Target, UPF0235 protein RMCC_5128 from Mycobacteriaceae (possibly one domain of it): MSFLCRRCVAGVAELLRTAALDSAAVITVNVKPGSKKGPLVQTDADGALTIYVQERAVDGKANEAVIKLLAAHLGVPKTRLQLVSGAGARVKRFRVTP

Starting design, an 82-residue minibinder: NIKKFIKKLALAFKLFKKMIYSGAHKKHKKKEKKFFYKTFLKEFKKNIKLMSNSLSKKKRKLLKKAYKSFTKEFKKIEKIVQ

The two are predicted to dock like this:
């Protein structure tokens, strides 16, 4: 039965991901820089995202590490993520562009 | 837009149900249906959480109510795919 093949499963999963990404245009992230827990992405039951990175905020590389982890978590290229608020803050908001 | 998202979830769930209930009941199909069930449920929950991230508290309650309905159906399907 071709409907249960791996390609069919992937197709239905992609339908769900596309629906969520199209509808959830702005993603809010709580960042924990300088953390030995990192690299780590955690999502709670309400959808709140926390991203742990080992890079410290003062090194200037924490934002790049956050973008890399968020892109992987969402399954999108980094070029689809645009920081829209919180550049120097722990709470950051990203737009997912088409 | 939460209404558009819920409609798309319902469509995906309808397709998922069609795939689960199709075909003959052979042992290898049960293993494939169990894999599909687990994968779909994982992706369904992940995308609910992603949408919840972008919503106000009021709209999160609406999404949670809709999710409860899907959860009841997931439990029924779980019994079939065991």
């Amino acid at each position: 039965m071709s409907f249960l093949c791996r390609r069919c499963v992937a197709g239905v999963a992609e339908l769900l991901r596309t629906a969520a990404l199209d509808s959830a245009a702005v993603i809010t992230v709580n960042v924990k820089p300088g953390s030995k827990k990192g690299p780590l992405v955690q999502t709670d039951a309400d959808g709140a995202l926390t991203i742990y990175v080992q890079e410290r905020a003062v090194d200037g590389k924490a934002n790049e590490a956050v973008i890399k982890l968020l892109a992987a978590h969402l399954g999108v290229p980094k070029t689809r993520l645009q920081l829209v608020s919180g550049a120097g803050a722990r709470v950051k908001r990203f737009r997912v562009t088409p | 837009n939460i209404k558009k998202f819920i409609k798309k979830l319902a469509l995906a769930f309808k397709l998922f149900k069609k795939m689960i209930y199709s075909g003959a009941h052979k042992k290898h199909k049960k293993k494939e249906k169990k894999f599909f069930y687990k994968t779909f449920l994982k992706e369904f929950k992940k995308n609910i959480k992603l949408m919840s991230n972008s919503l106000s508290k009021k709209k999160r309650k609406l999404l949670k109510k809709a999710y409860k309905s899907f959860t009841k159906e997931f439990k029924k399907i779980e019994k079939i795919v065991q």

The site had two parts. Binder helices 1 and 2 lay along a largely nonpolar helical stretch of the target, from C8 to S23, while binder positions 49 to 54 reached the neighboring strands and loops, around target A24 to T28 and T43 to L49. All structures and binding outcomes here were computed, not measured. Each variant was made from the running best, initially the starting design, and edit positions always refer to the binder.

Bearing L to P at position 50, in helix 2, the binder was predicted to bind far less strongly. The leucine had sat in a hydrophobic pocket formed by target A20, L21, I27 and L74, and the proline variant could not be placed reliably. Proline has less reach and lacks a backbone NH, so it may have both underfilled the pocket and distorted the helix.

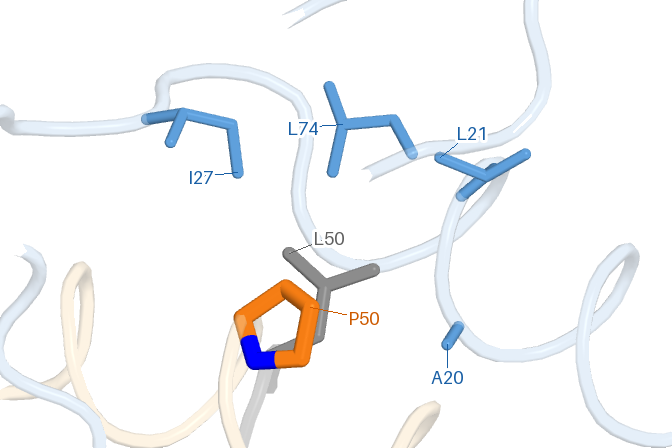
L to P at position 50, overlaid on the earlier pose, with the old side chain gray, the new one orange and target A20, L21, I27 and L74 blue. Each close-up shows one of several predicted models, with close polar atoms joined by dashes; the text counts only contacts that most of the models share.

Put simply, N to A at position 53 made the binder stick less tightly in the prediction. This helix 2 asparagine had hydrogen-bonded to the backbone of target T28 and G47. The variant's placement was uncertain, but a methyl side chain cannot form such bonds, which plausibly accounted for the loss.

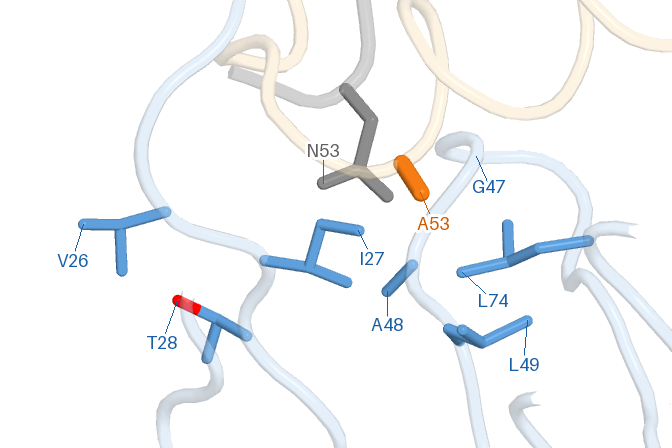
N to A at position 53, near target I27, T28 and G47.

Taken as a pair, F to H at position 36 and N to F at position 53 appeared to disfavor predicted binding. Binder F36, in helix 2, had covered target L4, V9 and V12, and no dependable binding mode emerged after the edits. A more polar ring on that greasy patch could have hurt, as could losing the asparagine's hydrogen bonds, and the two effects were not separated.

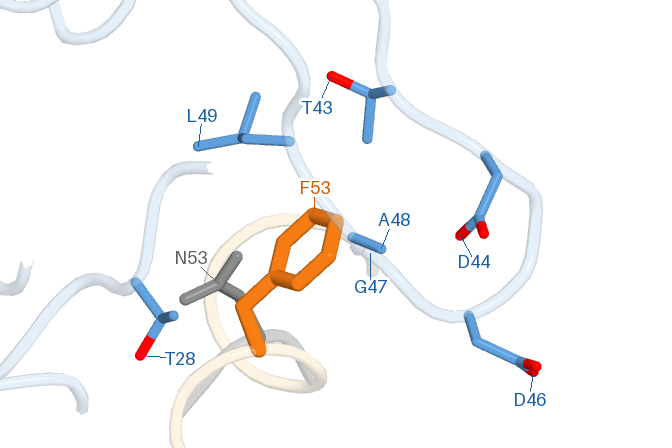
N to F at position 53, overlaid on the earlier pose, near target T28, D46 and G47.

With K to R at position 8 and A to I at position 12, both in helix 1, affinity was estimated to be higher than that of the running best. Arginine kept the lysine's contact with target A19 and its salt bridge to target D22. Isoleucine met target L15 and L16, as alanine had. The larger nonpolar side chain may have filled that space better, but the partners were unchanged and neither edit could be credited alone. Both were carried forward.

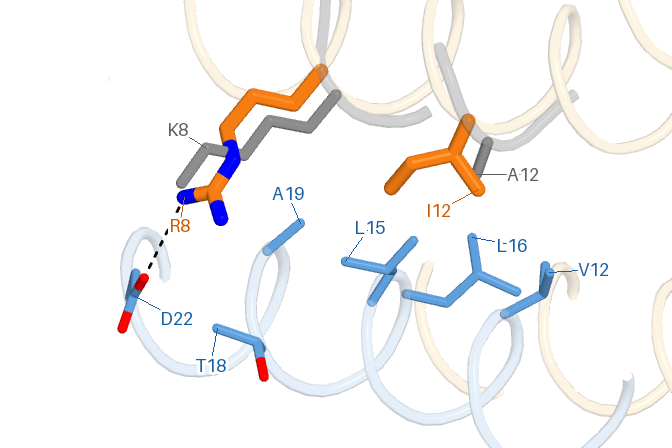
K to R at position 8 and A to I at position 12, with target L15, L16, A19 and D22.

The computed read on K to H at position 46 with K to S at position 49 was a probable loss in affinity. In helix 2, the histidine kept a hydrogen bond to the backbone of target H73 and also rested against that residue. Binder K49 had lain against target T43 and G47, whereas serine only grazed the area. Shortening that side chain was a plausible cause, though it was not tested separately.

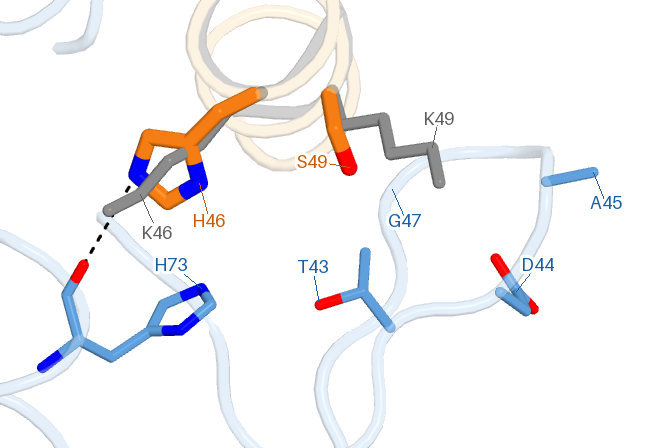
K to H at position 46 and K to S at position 49, with target T43, G47 and H73.

Given L to I at position 50, the variant was expected to fall far short of the running best in binding. Isoleucine kept target L74 and reached V96, but lost A20, L21 and I27. Nearby contacts shifted too: binder K46 moved its hydrogen bond from the backbone of target H73 to that of G75, binder K49 left target T43 for H73, and binder N47 lost target A20. The pocket seemed sensitive to shape, since isoleucine is about as hydrophobic as leucine but branches closer to the backbone.

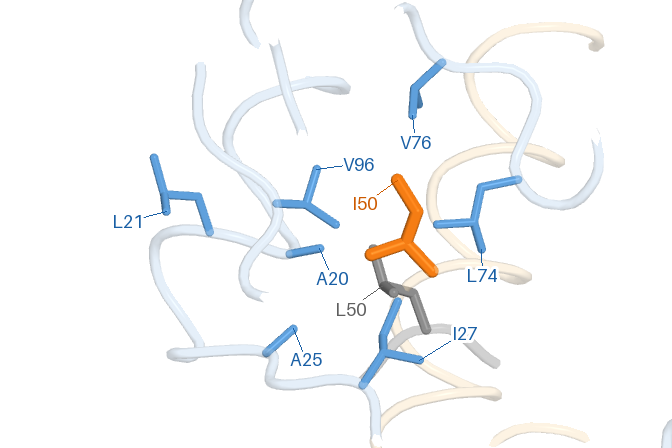
L to I at position 50, among target A20, L21, I27, L74 and V96.

Bearing K to P at position 18 and F to L at position 35, the binder was predicted to bind much more weakly. Binder K18 had only brushed target F3, while binder F35 had leaned on target V9. The variant had no trustworthy placement. Proline may have disrupted helix 1, although the smaller side chain at position 35 could also have contributed.

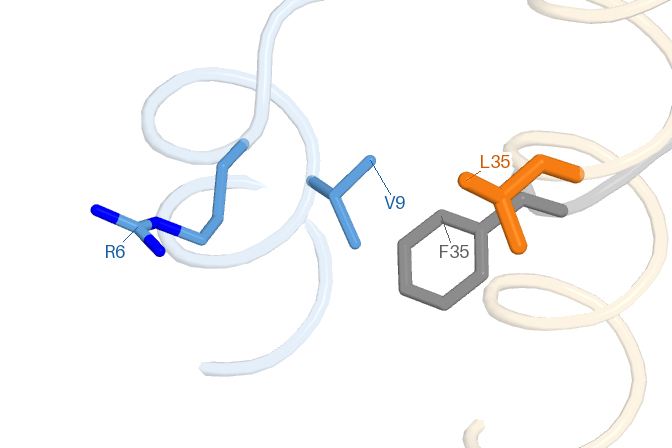
F to L at position 35, beside target R6 and V9.

In short, F to L at position 40 with L to I at position 50 made the modelled binder stick far less tightly. Binder F40 had covered target V12 and L16 from helix 2, and the new contacts could not be assigned with confidence. Isoleucine at position 50 had already been very costly alone, so this variant said little about position 40.

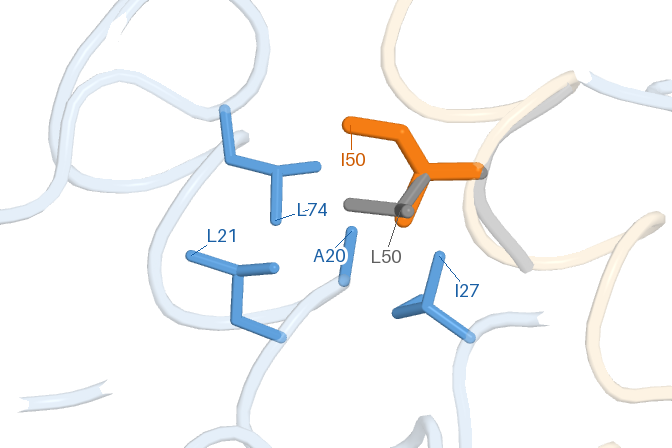
L to I at position 50, with target A20, L21, I27 and L74.

Taken on its own, K to L at position 49 appeared to favor predicted binding. Leucine kept the contacts with target T43 and G47 and added A45, although binder K33 lost touch with target L4. This stretch of strand and loop seemed to reward nonpolar bulk more than positive charge, despite the nearby target D44 and D46. The variant became the running best.

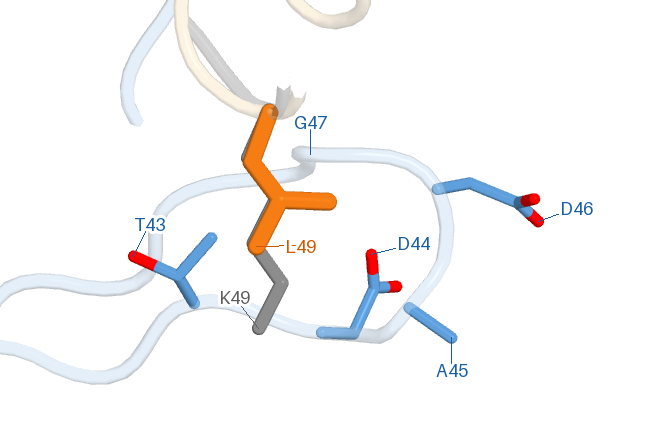
K to L at position 49, against target T43, A45 and G47.

With R to M at position 8, affinity was estimated to be lower than that of the running best. Methionine still touched target A19 but, being uncharged, could not keep the salt bridge to target D22. Nonpolar contact alone apparently did not replace the charge pair.

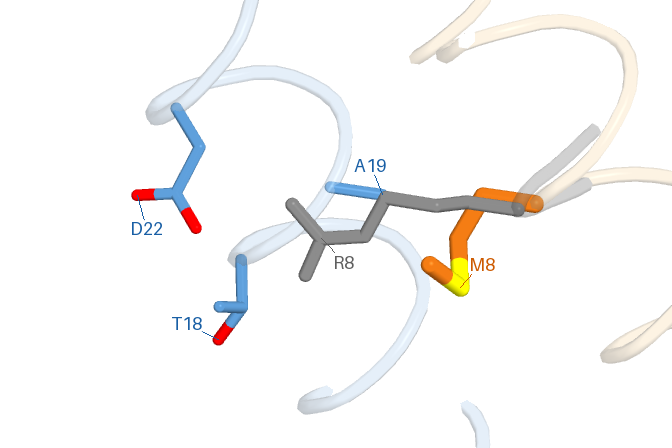
R to M at position 8, near target A19 and D22.

The computed read on L to N at position 49 was a probable large loss in affinity. Asparagine retained target T43 but gave up A45 and G47. Its amide is close to leucine in size but polar, which supported the inference that nonpolar packing mattered here.

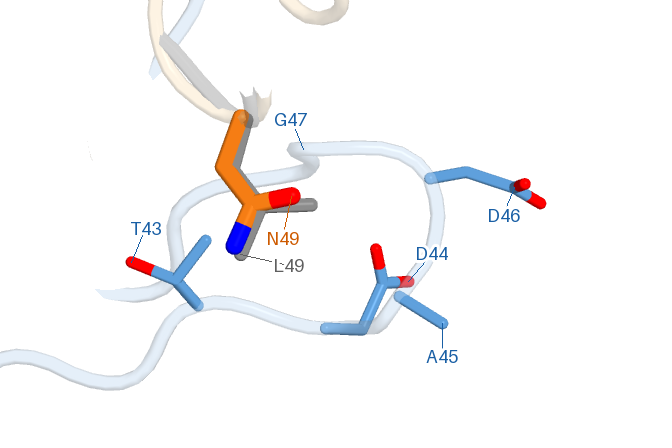
L to N at position 49, beside target T43, A45 and G47.

Given I to T at position 12, the variant was expected to bind far more weakly than the running best. Isoleucine had spanned target L15 and L16, while threonine reached only L16. Both residues are beta-branched, so the likely costs were the shorter reach and a hydroxyl set against a hydrophobic surface.

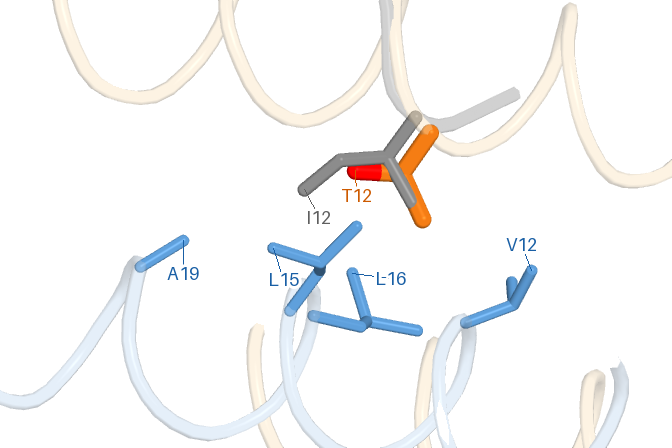
I to T at position 12, with target L15 and L16.

Bearing E to A at position 32 and E to Q at position 43, both in helix 2, the binder was predicted to bind far less strongly. Binder E32 had skimmed target S2, binder E43 had rested on target A13, and the variant could not be positioned reliably. Those modest contacts did not explain so large a loss. Removing acidic residues from a lysine-rich binder may have upset its charge balance, but neither edit was isolated.

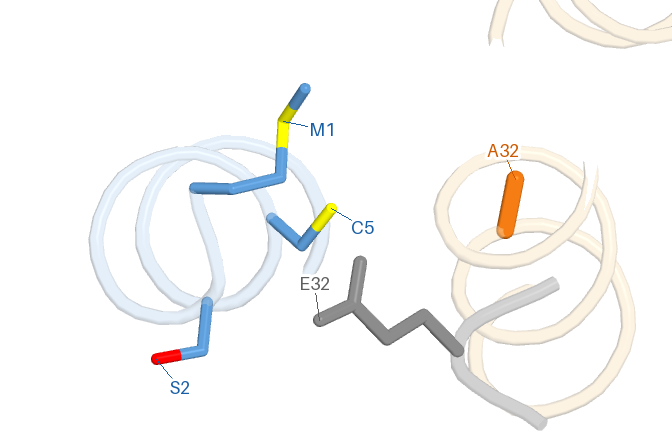
E to A at position 32, overlaid on the earlier pose, near target M1, S2 and C5.

Put simply, M to F at position 51 left the modelled binder sticking about as before. Either side chain met target S23 from helix 2. Elsewhere, binder K33 picked up target L4 and binder N47 picked up target R17, without clear benefit. The edit was not kept.

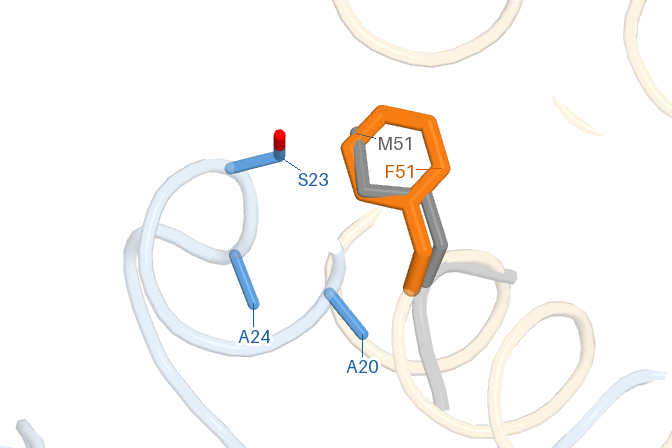
M to F at position 51, near target A20, S23 and A24.

On its own, L to M at position 15 appeared neutral for predicted binding. The binder's leucine, in helix 1, had made only glancing contact with target V12 and L15, and methionine settled more closely against target L15. Exchanging similar nonpolar side chains here seemed to matter little, and the running best kept leucine.

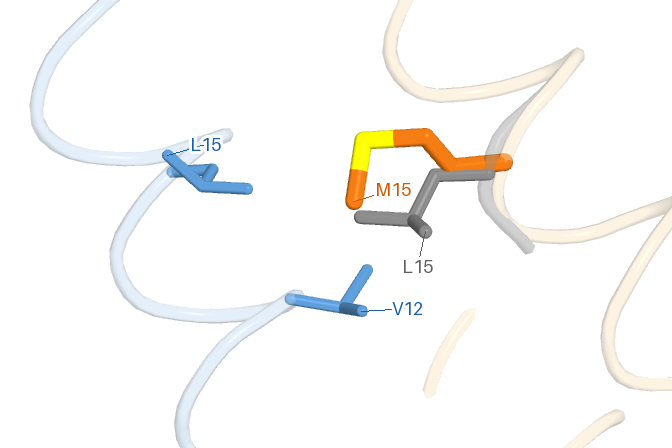
L to M at binder position 15, facing target V12 and L15.

With R to Y at position 8, affinity was estimated to be far below that of the running best. Like methionine, tyrosine kept target A19 and lost the salt bridge to target D22, again pointing to the value of a positive charge. The contacts did not show why tyrosine cost more.

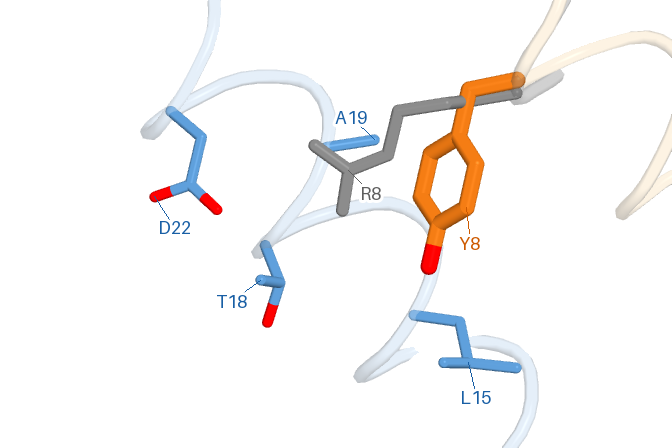
R to Y at position 8, with target L15, T18, A19 and D22.

The computed read on H to L at position 25 was probably no real difference in affinity. This binder loop residue had made no consistent contact with the target, and leucine only just reached target C5. The position was probably too peripheral to matter, and histidine stayed.

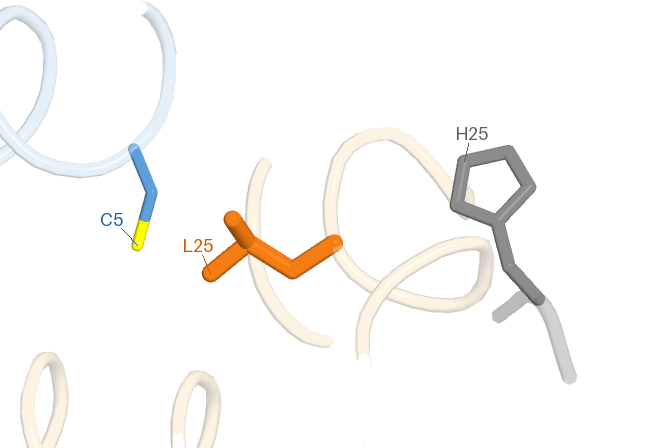
H to L at position 25, near target C5, with the old binder overlaid on the new pose.

Given N to A at position 47, in helix 2, the variant was expected to surpass the running best in binding. Alanine kept target L16 but lost A20, and binder K46 lost its hydrogen bond to the backbone of target H73, so these contact changes did not explain the gain. Alanine favors helices more than asparagine does, and it may also have helped by removing a polar amide from a nonpolar surface. The edit was carried forward.

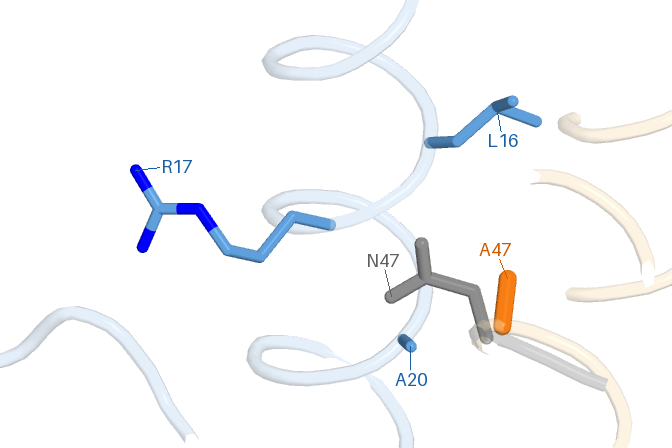
N to A at position 47, with target L16, R17 and A20.

The overall best design combined K to R at position 8, A to I at position 12, N to A at position 47 and K to L at position 49. It was predicted to bind far better than the starting design, with a confidently modelled interface.

Final design: NIKKFIKRLALIFKLFKKMIYSGAHKKHKKKEKKFFYKTFLKEFKKAILLMSNSLSKKKRKLLKKAYKSFTKEFKKIEKIVQ

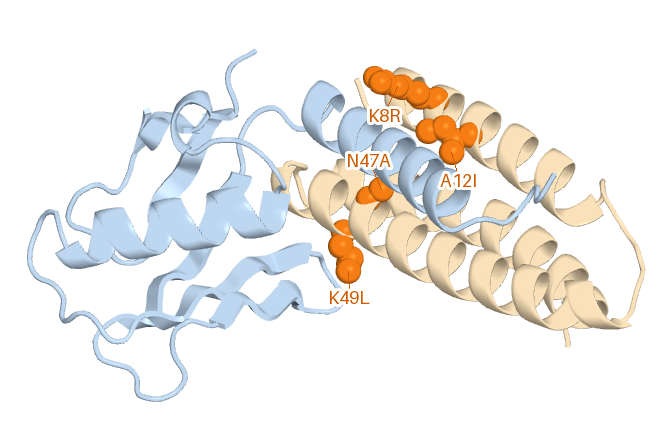
The whole final complex, with the target pale blue, the binder pale orange and the side chains that differ from the start as orange spheres.

Overall, the predictions favored a hydrophobic face against the target helix, supported by specific polar contacts. On the binder, they favored leucine at position 50 for the pocket of target A20, L21, I27 and L74, leucine at 49 against target T43, A45 and G47, isoleucine at 12 across target L15 and L16, and a small alanine at 47. The preferred polar anchors were a positive side chain at 8 for target D22 and asparagine at 53 for the backbone of target T28 and G47. Binder F5, M19, F36, F40 and F44 also lined the nonpolar face, though none was tested alone, while positions 15, 25 and 51 tolerated the edits tried. The predictions argued against proline or isoleucine at 50, small polar side chains at 12 or 49, an uncharged residue at 8 and removal of the amide at 53. Paired edits also suggested caution about proline in helix 1 and about removing the glutamates at 32 and 43 together.